# Mutating a nanobody against a DUF6883 domain

The target was a bacterial DUF6883 domain-containing protein.

Target sequence: MKIPNANKAVIDSEKLHNYILSPVHPVGRFKAAFFKKLGYSTNNWKVLEQDLRNQILSQNVNEVKLTRYGRKFIIKGFLRGPPKKTVQIVTVWAIIKGENIPRFITAYPGE

Starting nanobody, numbered sequentially like the target: DVQLVESGGGLVQPGGSLRLSCAASESISRLLMRAWYRQGPGEQRELVAVIAYSGWTNYADSVKGRFTISRDNAKNMVYLLMSNLRPEDTAVYYCNRENDEPWGQGTQVTVSS

Nothing was measured in the lab: every structure and effect below is a computational prediction.

## R30K and E101D

R30K in CDR1 and E101D in CDR3 left predicted binding essentially unchanged. Both kept their charge and, as before, only grazed the target, at E63 and R68 respectively. The starting design remained the current lead.

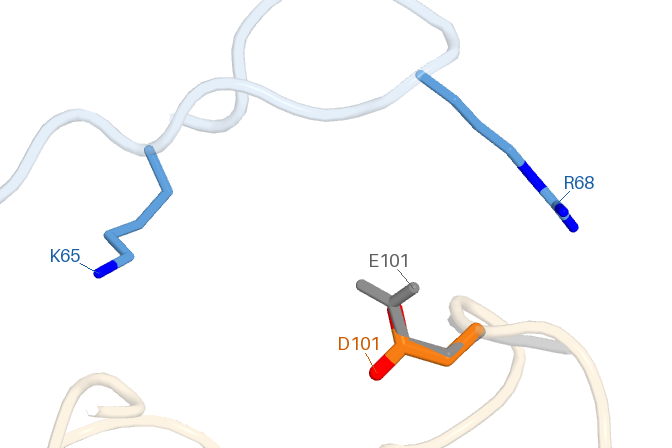
E101D near target K65 and R68, with the old side chain gray, the new one orange and target residues blue. The close-ups each come from a single predicted structure, whose polar contacts are dashed; the discussion ignores those that don't recur across predictions.

## S29H and Y53L

Pairing S29H in CDR1 with Y53L in CDR2 sharply reduced predicted binding. S29 had hydrogen-bonded to target E63, while Y53 had brushed target K76. Histidine may fit poorly where serine made that bond, but the model could not place this candidate reliably.

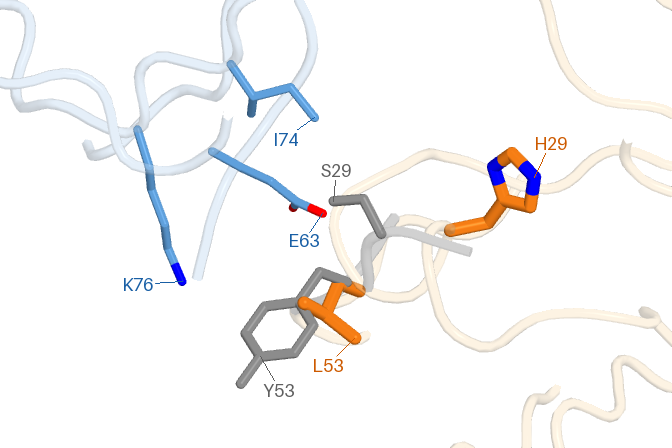
S29H and Y53L with target E63, I74 and K76.

## S54A

With S54A in CDR2, predicted affinity increased. Alanine rested against target E111 as serine had, suggesting that the hydroxyl was dispensable. Next door, the binder's Y53 gained a hydrogen bond to target K76 and packing against K76 and G110. This became the current lead.

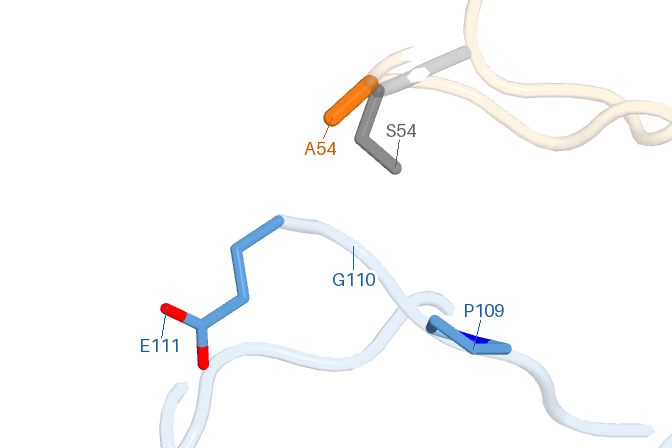
S54A beside target P109, G110 and E111.

## L32G, A54S and W56Y

The predicted effect of L32G in CDR1 with A54S and W56Y in CDR2 was strongly negative, leaving no dependable binding pose. L32 had lain against target K65 and I74, and W56 against P109. Since the starting design tolerated S54, shrinking those hydrophobic side chains was the likelier cause.

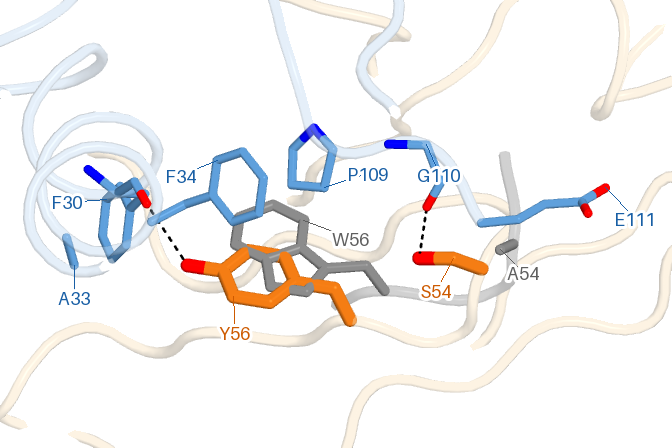
W56Y and A54S near target F30, F34, P109 and E111.

## L31R, L32S and W56I

Predicted affinity fell steeply with L31R, L32S and W56I, and the binder's placement became uncertain. L31 in CDR1 had nestled among target N62, E63, I74 and V90, its backbone hydrogen-bonded to Y108. Charged and polar replacements for the leucines probably suited this surface poorly, though losing the tryptophan could also have mattered.

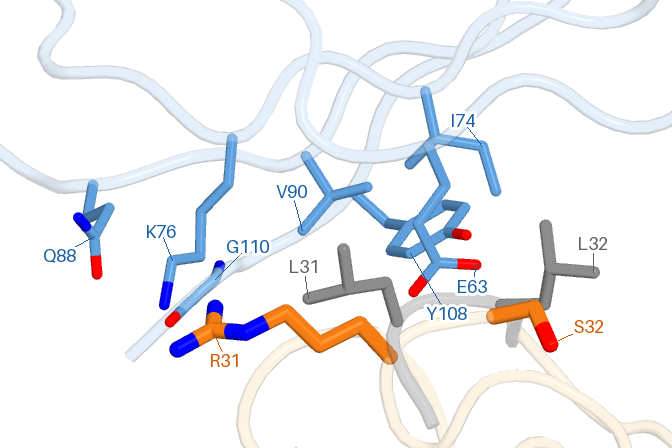
L31R and L32S laid onto the earlier design's pose, near target E63, I74, V90 and Y108.

## A54G and P102D

A54G in CDR2 and P102D in CDR3 improved predicted binding, giving a new lead. The contacts did not explain why. Glycine only skimmed target G110 and E111, aspartate gave up proline's packing against R68 without finding a stable partner, and the binder's Y53 lost its hydrogen bond to K76.

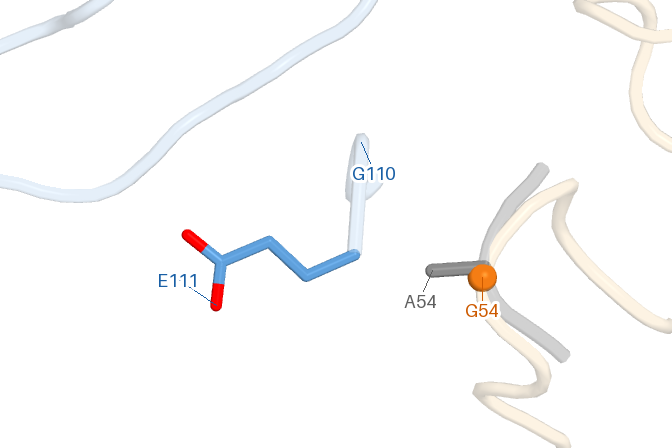
A54G beside target G110 and E111.

## R34M

On its own, R34M in CDR1 had a large negative predicted effect. Neither side chain held a lasting contact with the target, yet the binder's L31 lost its packing against target E63. The arginine may have supported the loop from within the nanobody.

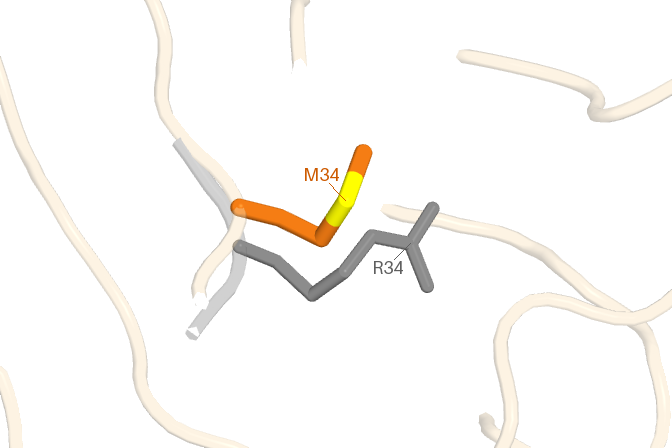
R34M, with no target residue close enough to be drawn.

## G54T and G55M

Replacing two CDR2 glycines through G54T and G55M greatly reduced predicted binding. Threonine pressed against target G110 and E111, while methionine found no partner. In CDR1, L32 gained a backbone hydrogen bond to target Y108, but L31 lost target E63 and M33 lost target K31. A bulkier, less flexible turn may have shifted the binder.

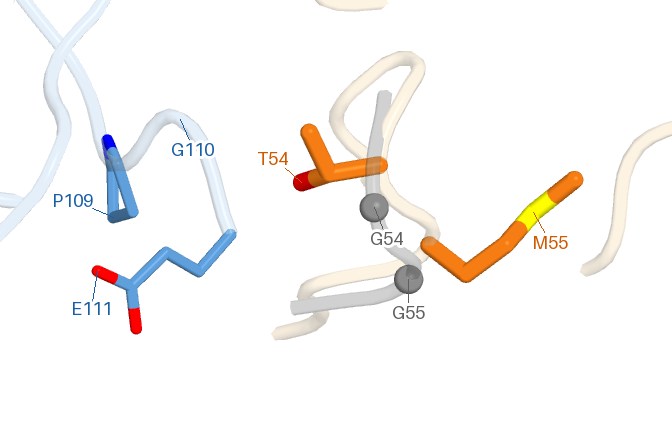
G54T and G55M beside target P109, G110 and E111.

## L31I and V50G

Predicted affinity dropped far below the lead's with L31I in CDR1 and V50G in CDR2. Isoleucine met only target V90, giving up leucine's packing against N62, E63, I74 and K76 and its backbone bond to Y108. Glycine removed valine's contact with target F30, and the binder's N58 lost its hydrogen bond there. Branching near the backbone at 31, a gap at 50, or both could have been responsible.

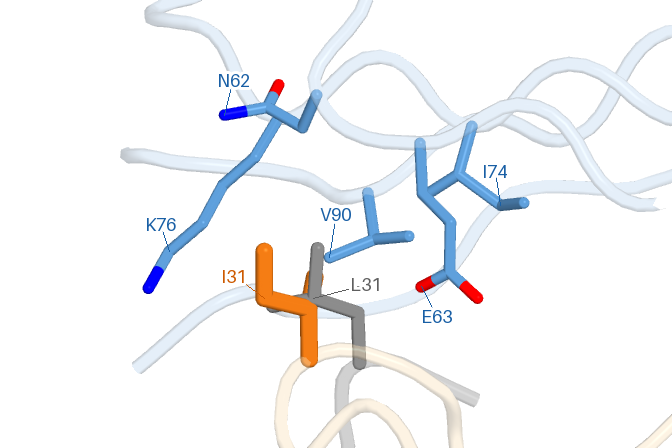
L31I among target N62, E63, I74, K76 and V90.

## R30S, D100E and D102P

R30S in CDR1 with D100E and D102P in CDR3 made no appreciable difference to predicted binding. The longer glutamate reached target K72 for a salt bridge that D100 lacked in the lead, while S30 and P102 had no consistent contacts. The added charge pair brought no net gain, and the lead stayed.

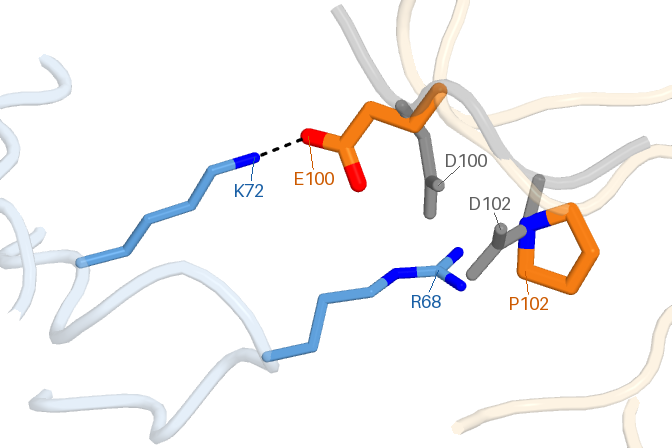
D100E and D102P near target R68 and K72.

## R30S, M33L and Y53G

The predicted effect of R30S and M33L in CDR1 with Y53G in CDR2 was positive. Leucine kept methionine's packing and backbone hydrogen bond with target Y108, though not its contact with K31. The other mutations removed large side chains that had only grazed the target. No single mutation could be credited. All were carried into the new lead, where the binder's D102 paired with target R68 and W56 made a backbone hydrogen bond with E111.

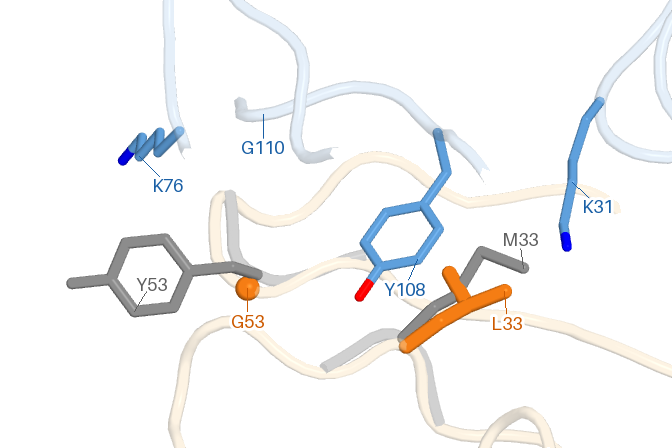
M33L and Y53G near target K31, K76, Y108 and G110.

## G55N, W56F and Y59W

Predicted binding was much weaker after G55N, W56F and Y59W in CDR2. Phenylalanine still covered target P109, but the backbone bond to E111 disappeared, as did the bond from the binder's N58 to target F30. N55 stayed marginal and W59 had no lasting contact. Keeping an aromatic ring at 56 was not enough in this combination.

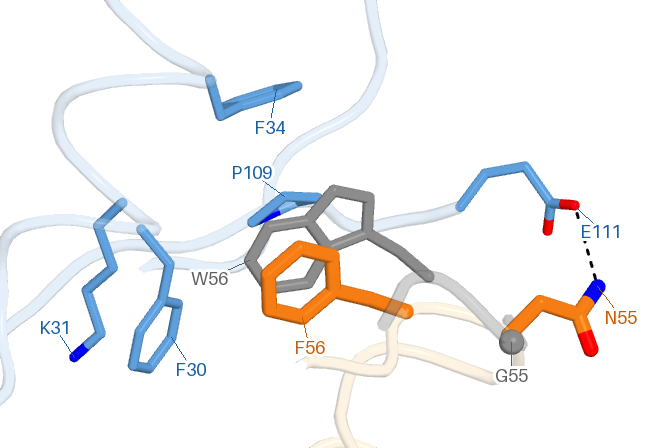
W56F and G55N near target F30, F34, P109 and E111.

## L33Y, N99L and D102M

Combining L33Y in CDR1 with N99L and D102M in CDR3 decreased predicted affinity substantially. Tyrosine spread across target F30, K31 and Y108, and L99 packed against target K72. However, the backbone bond from 33 to Y108, the salt bridge to R68 and the bond from the binder's N58 to F30 all vanished. Extra packing apparently could not replace those polar links.

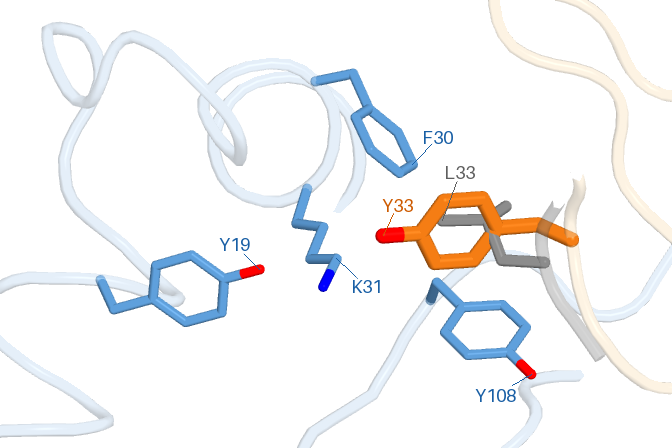
L33Y among target Y19, F30, K31 and Y108.

## E101V

E101V in CDR3 was roughly neutral for predicted binding and was not kept. Glutamate had hovered at the edge of target R68 and Y69, whereas valine settled against the Y69 ring. This position seemed tolerant of both acidic and hydrophobic side chains.

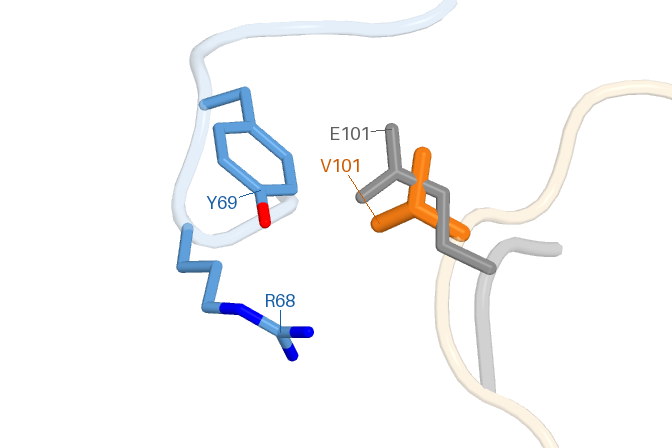
E101V beside target R68 and Y69.

## W56V and Y59E

W56V and Y59E in CDR2 caused a large fall in predicted affinity, with no trustworthy pose. Valine offers far less surface than the tryptophan that had covered target P109 and bonded to E111 through its backbone. Y59 had only brushed target F30, making W56V the stronger suspect, though it was not isolated.

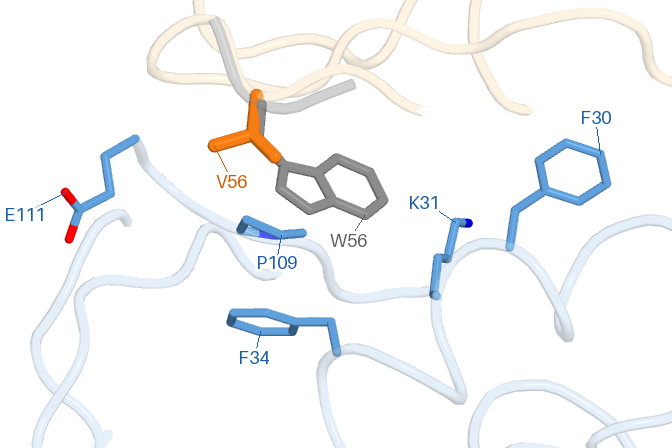
W56V laid onto the earlier design's pose, near target F30, F34, P109 and E111.

## L33M, R34Q and D102P

For L33M and R34Q in CDR1 with D102P in CDR3, the predicted effect was heavily negative. Methionine regained target K31 and the binder's D100 paired with K72, but the R68 salt bridge and the bond from W56 to target E111 were lost. Q34 made no stable contact. Earlier leads had carried M33 and P102, so suspicion again fell on losing R34.

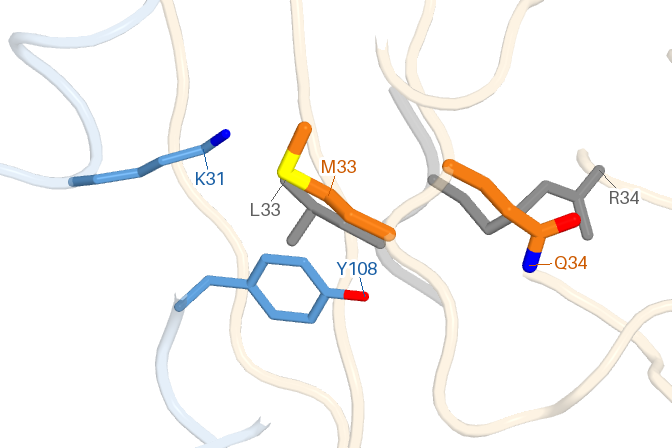
L33M and R34Q near target K31 and Y108.

## N58D

The single CDR2 mutation N58D markedly reduced predicted binding. Aspartate still packed against target F30 but lost the hydrogen bond to its backbone. Asparagine's amide can donate to a backbone carbonyl and a charged aspartate cannot, which plausibly explains the cost of so small a change.

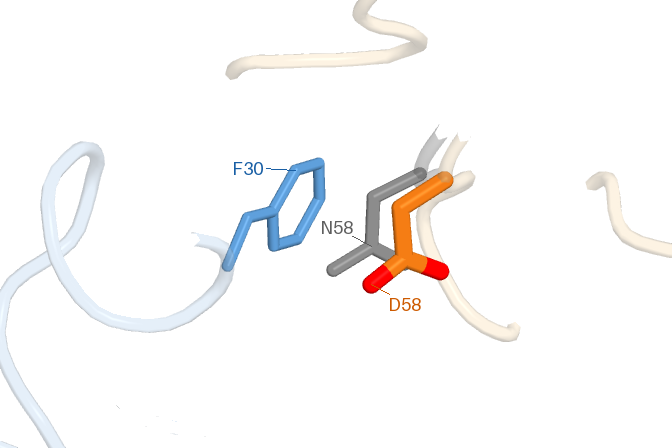
N58D beside target F30.

## N58G and D102P

Predicted affinity decreased with N58G in CDR2 and D102P in CDR3. Glycine lost the hydrogen bond and most of the packing at target F30, the binder's V50 also lost F30, and proline gave up the R68 salt bridge. The drop was smaller than with N58D, hinting that a negative charge here was more costly than an empty space.

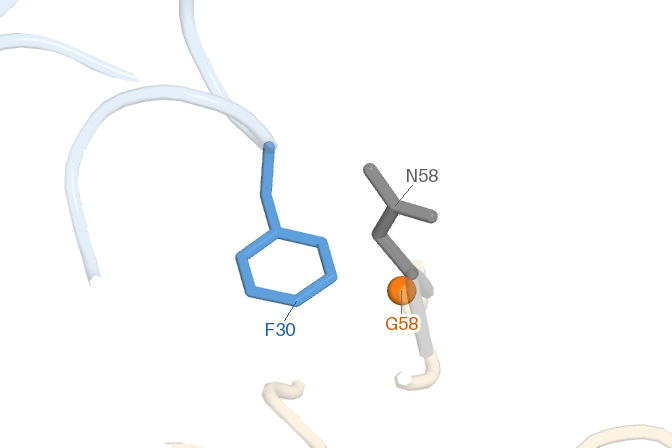
N58G beside target F30.

## The final design

The best design came from the R30S, M33L and Y53G candidate and also carried S54G and P102D relative to the start. Its predicted binding was greatly improved, with a confidently modelled interface.

Final sequence: DVQLVESGGGLVQPGGSLRLSCAASESISSLLLRAWYRQGPGEQRELVAVIAGGGWTNYADSVKGRFTISRDNAKNMVYLLMSNLRPEDTAVYYCNRENDEDWGQGTQVTVSS

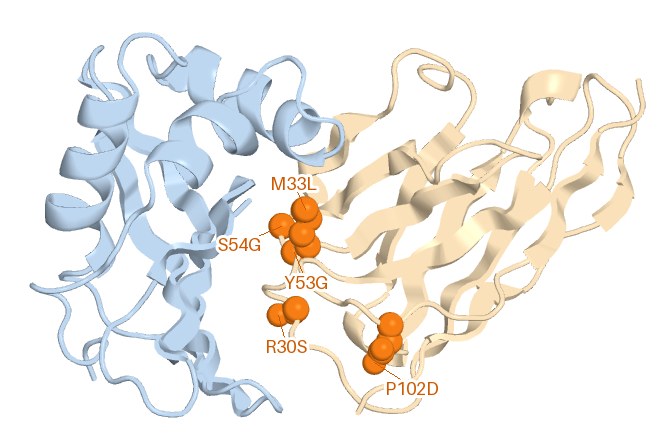
The final complex, with the target pale blue, the binder pale orange and side chains that differ from the start as orange spheres.

## What this target wants

The predictions favor a hydrophobic CDR1, with leucines at binder positions 31 and 32 against target I74 and leucine or methionine at 33 against Y108. Backbone hydrogen bonds from 31 and 33 anchored this stretch to Y108, while the binder's S29 bonded to target E63.

Around target F30, they favor hydrophobic L47 and V50 on the binder, plus N58, whose amide had the clearest single-mutation support. They also favor a large W56 over target P109 and small residues at 53 to 55.

In CDR3, acidic side chains complemented the target: E98, never mutated, engaged Y19 and K31, and D102 paired with R68. Binder positions 30 and 101 appeared forgiving.

The modelled results argue against a negative charge at 58 and against replacing R34, despite its lack of direct contacts. Less certainly, since the mutations came in groups, they discourage changing S29, L31, L32 or W56, or adding bulk at 33, 54 and 55.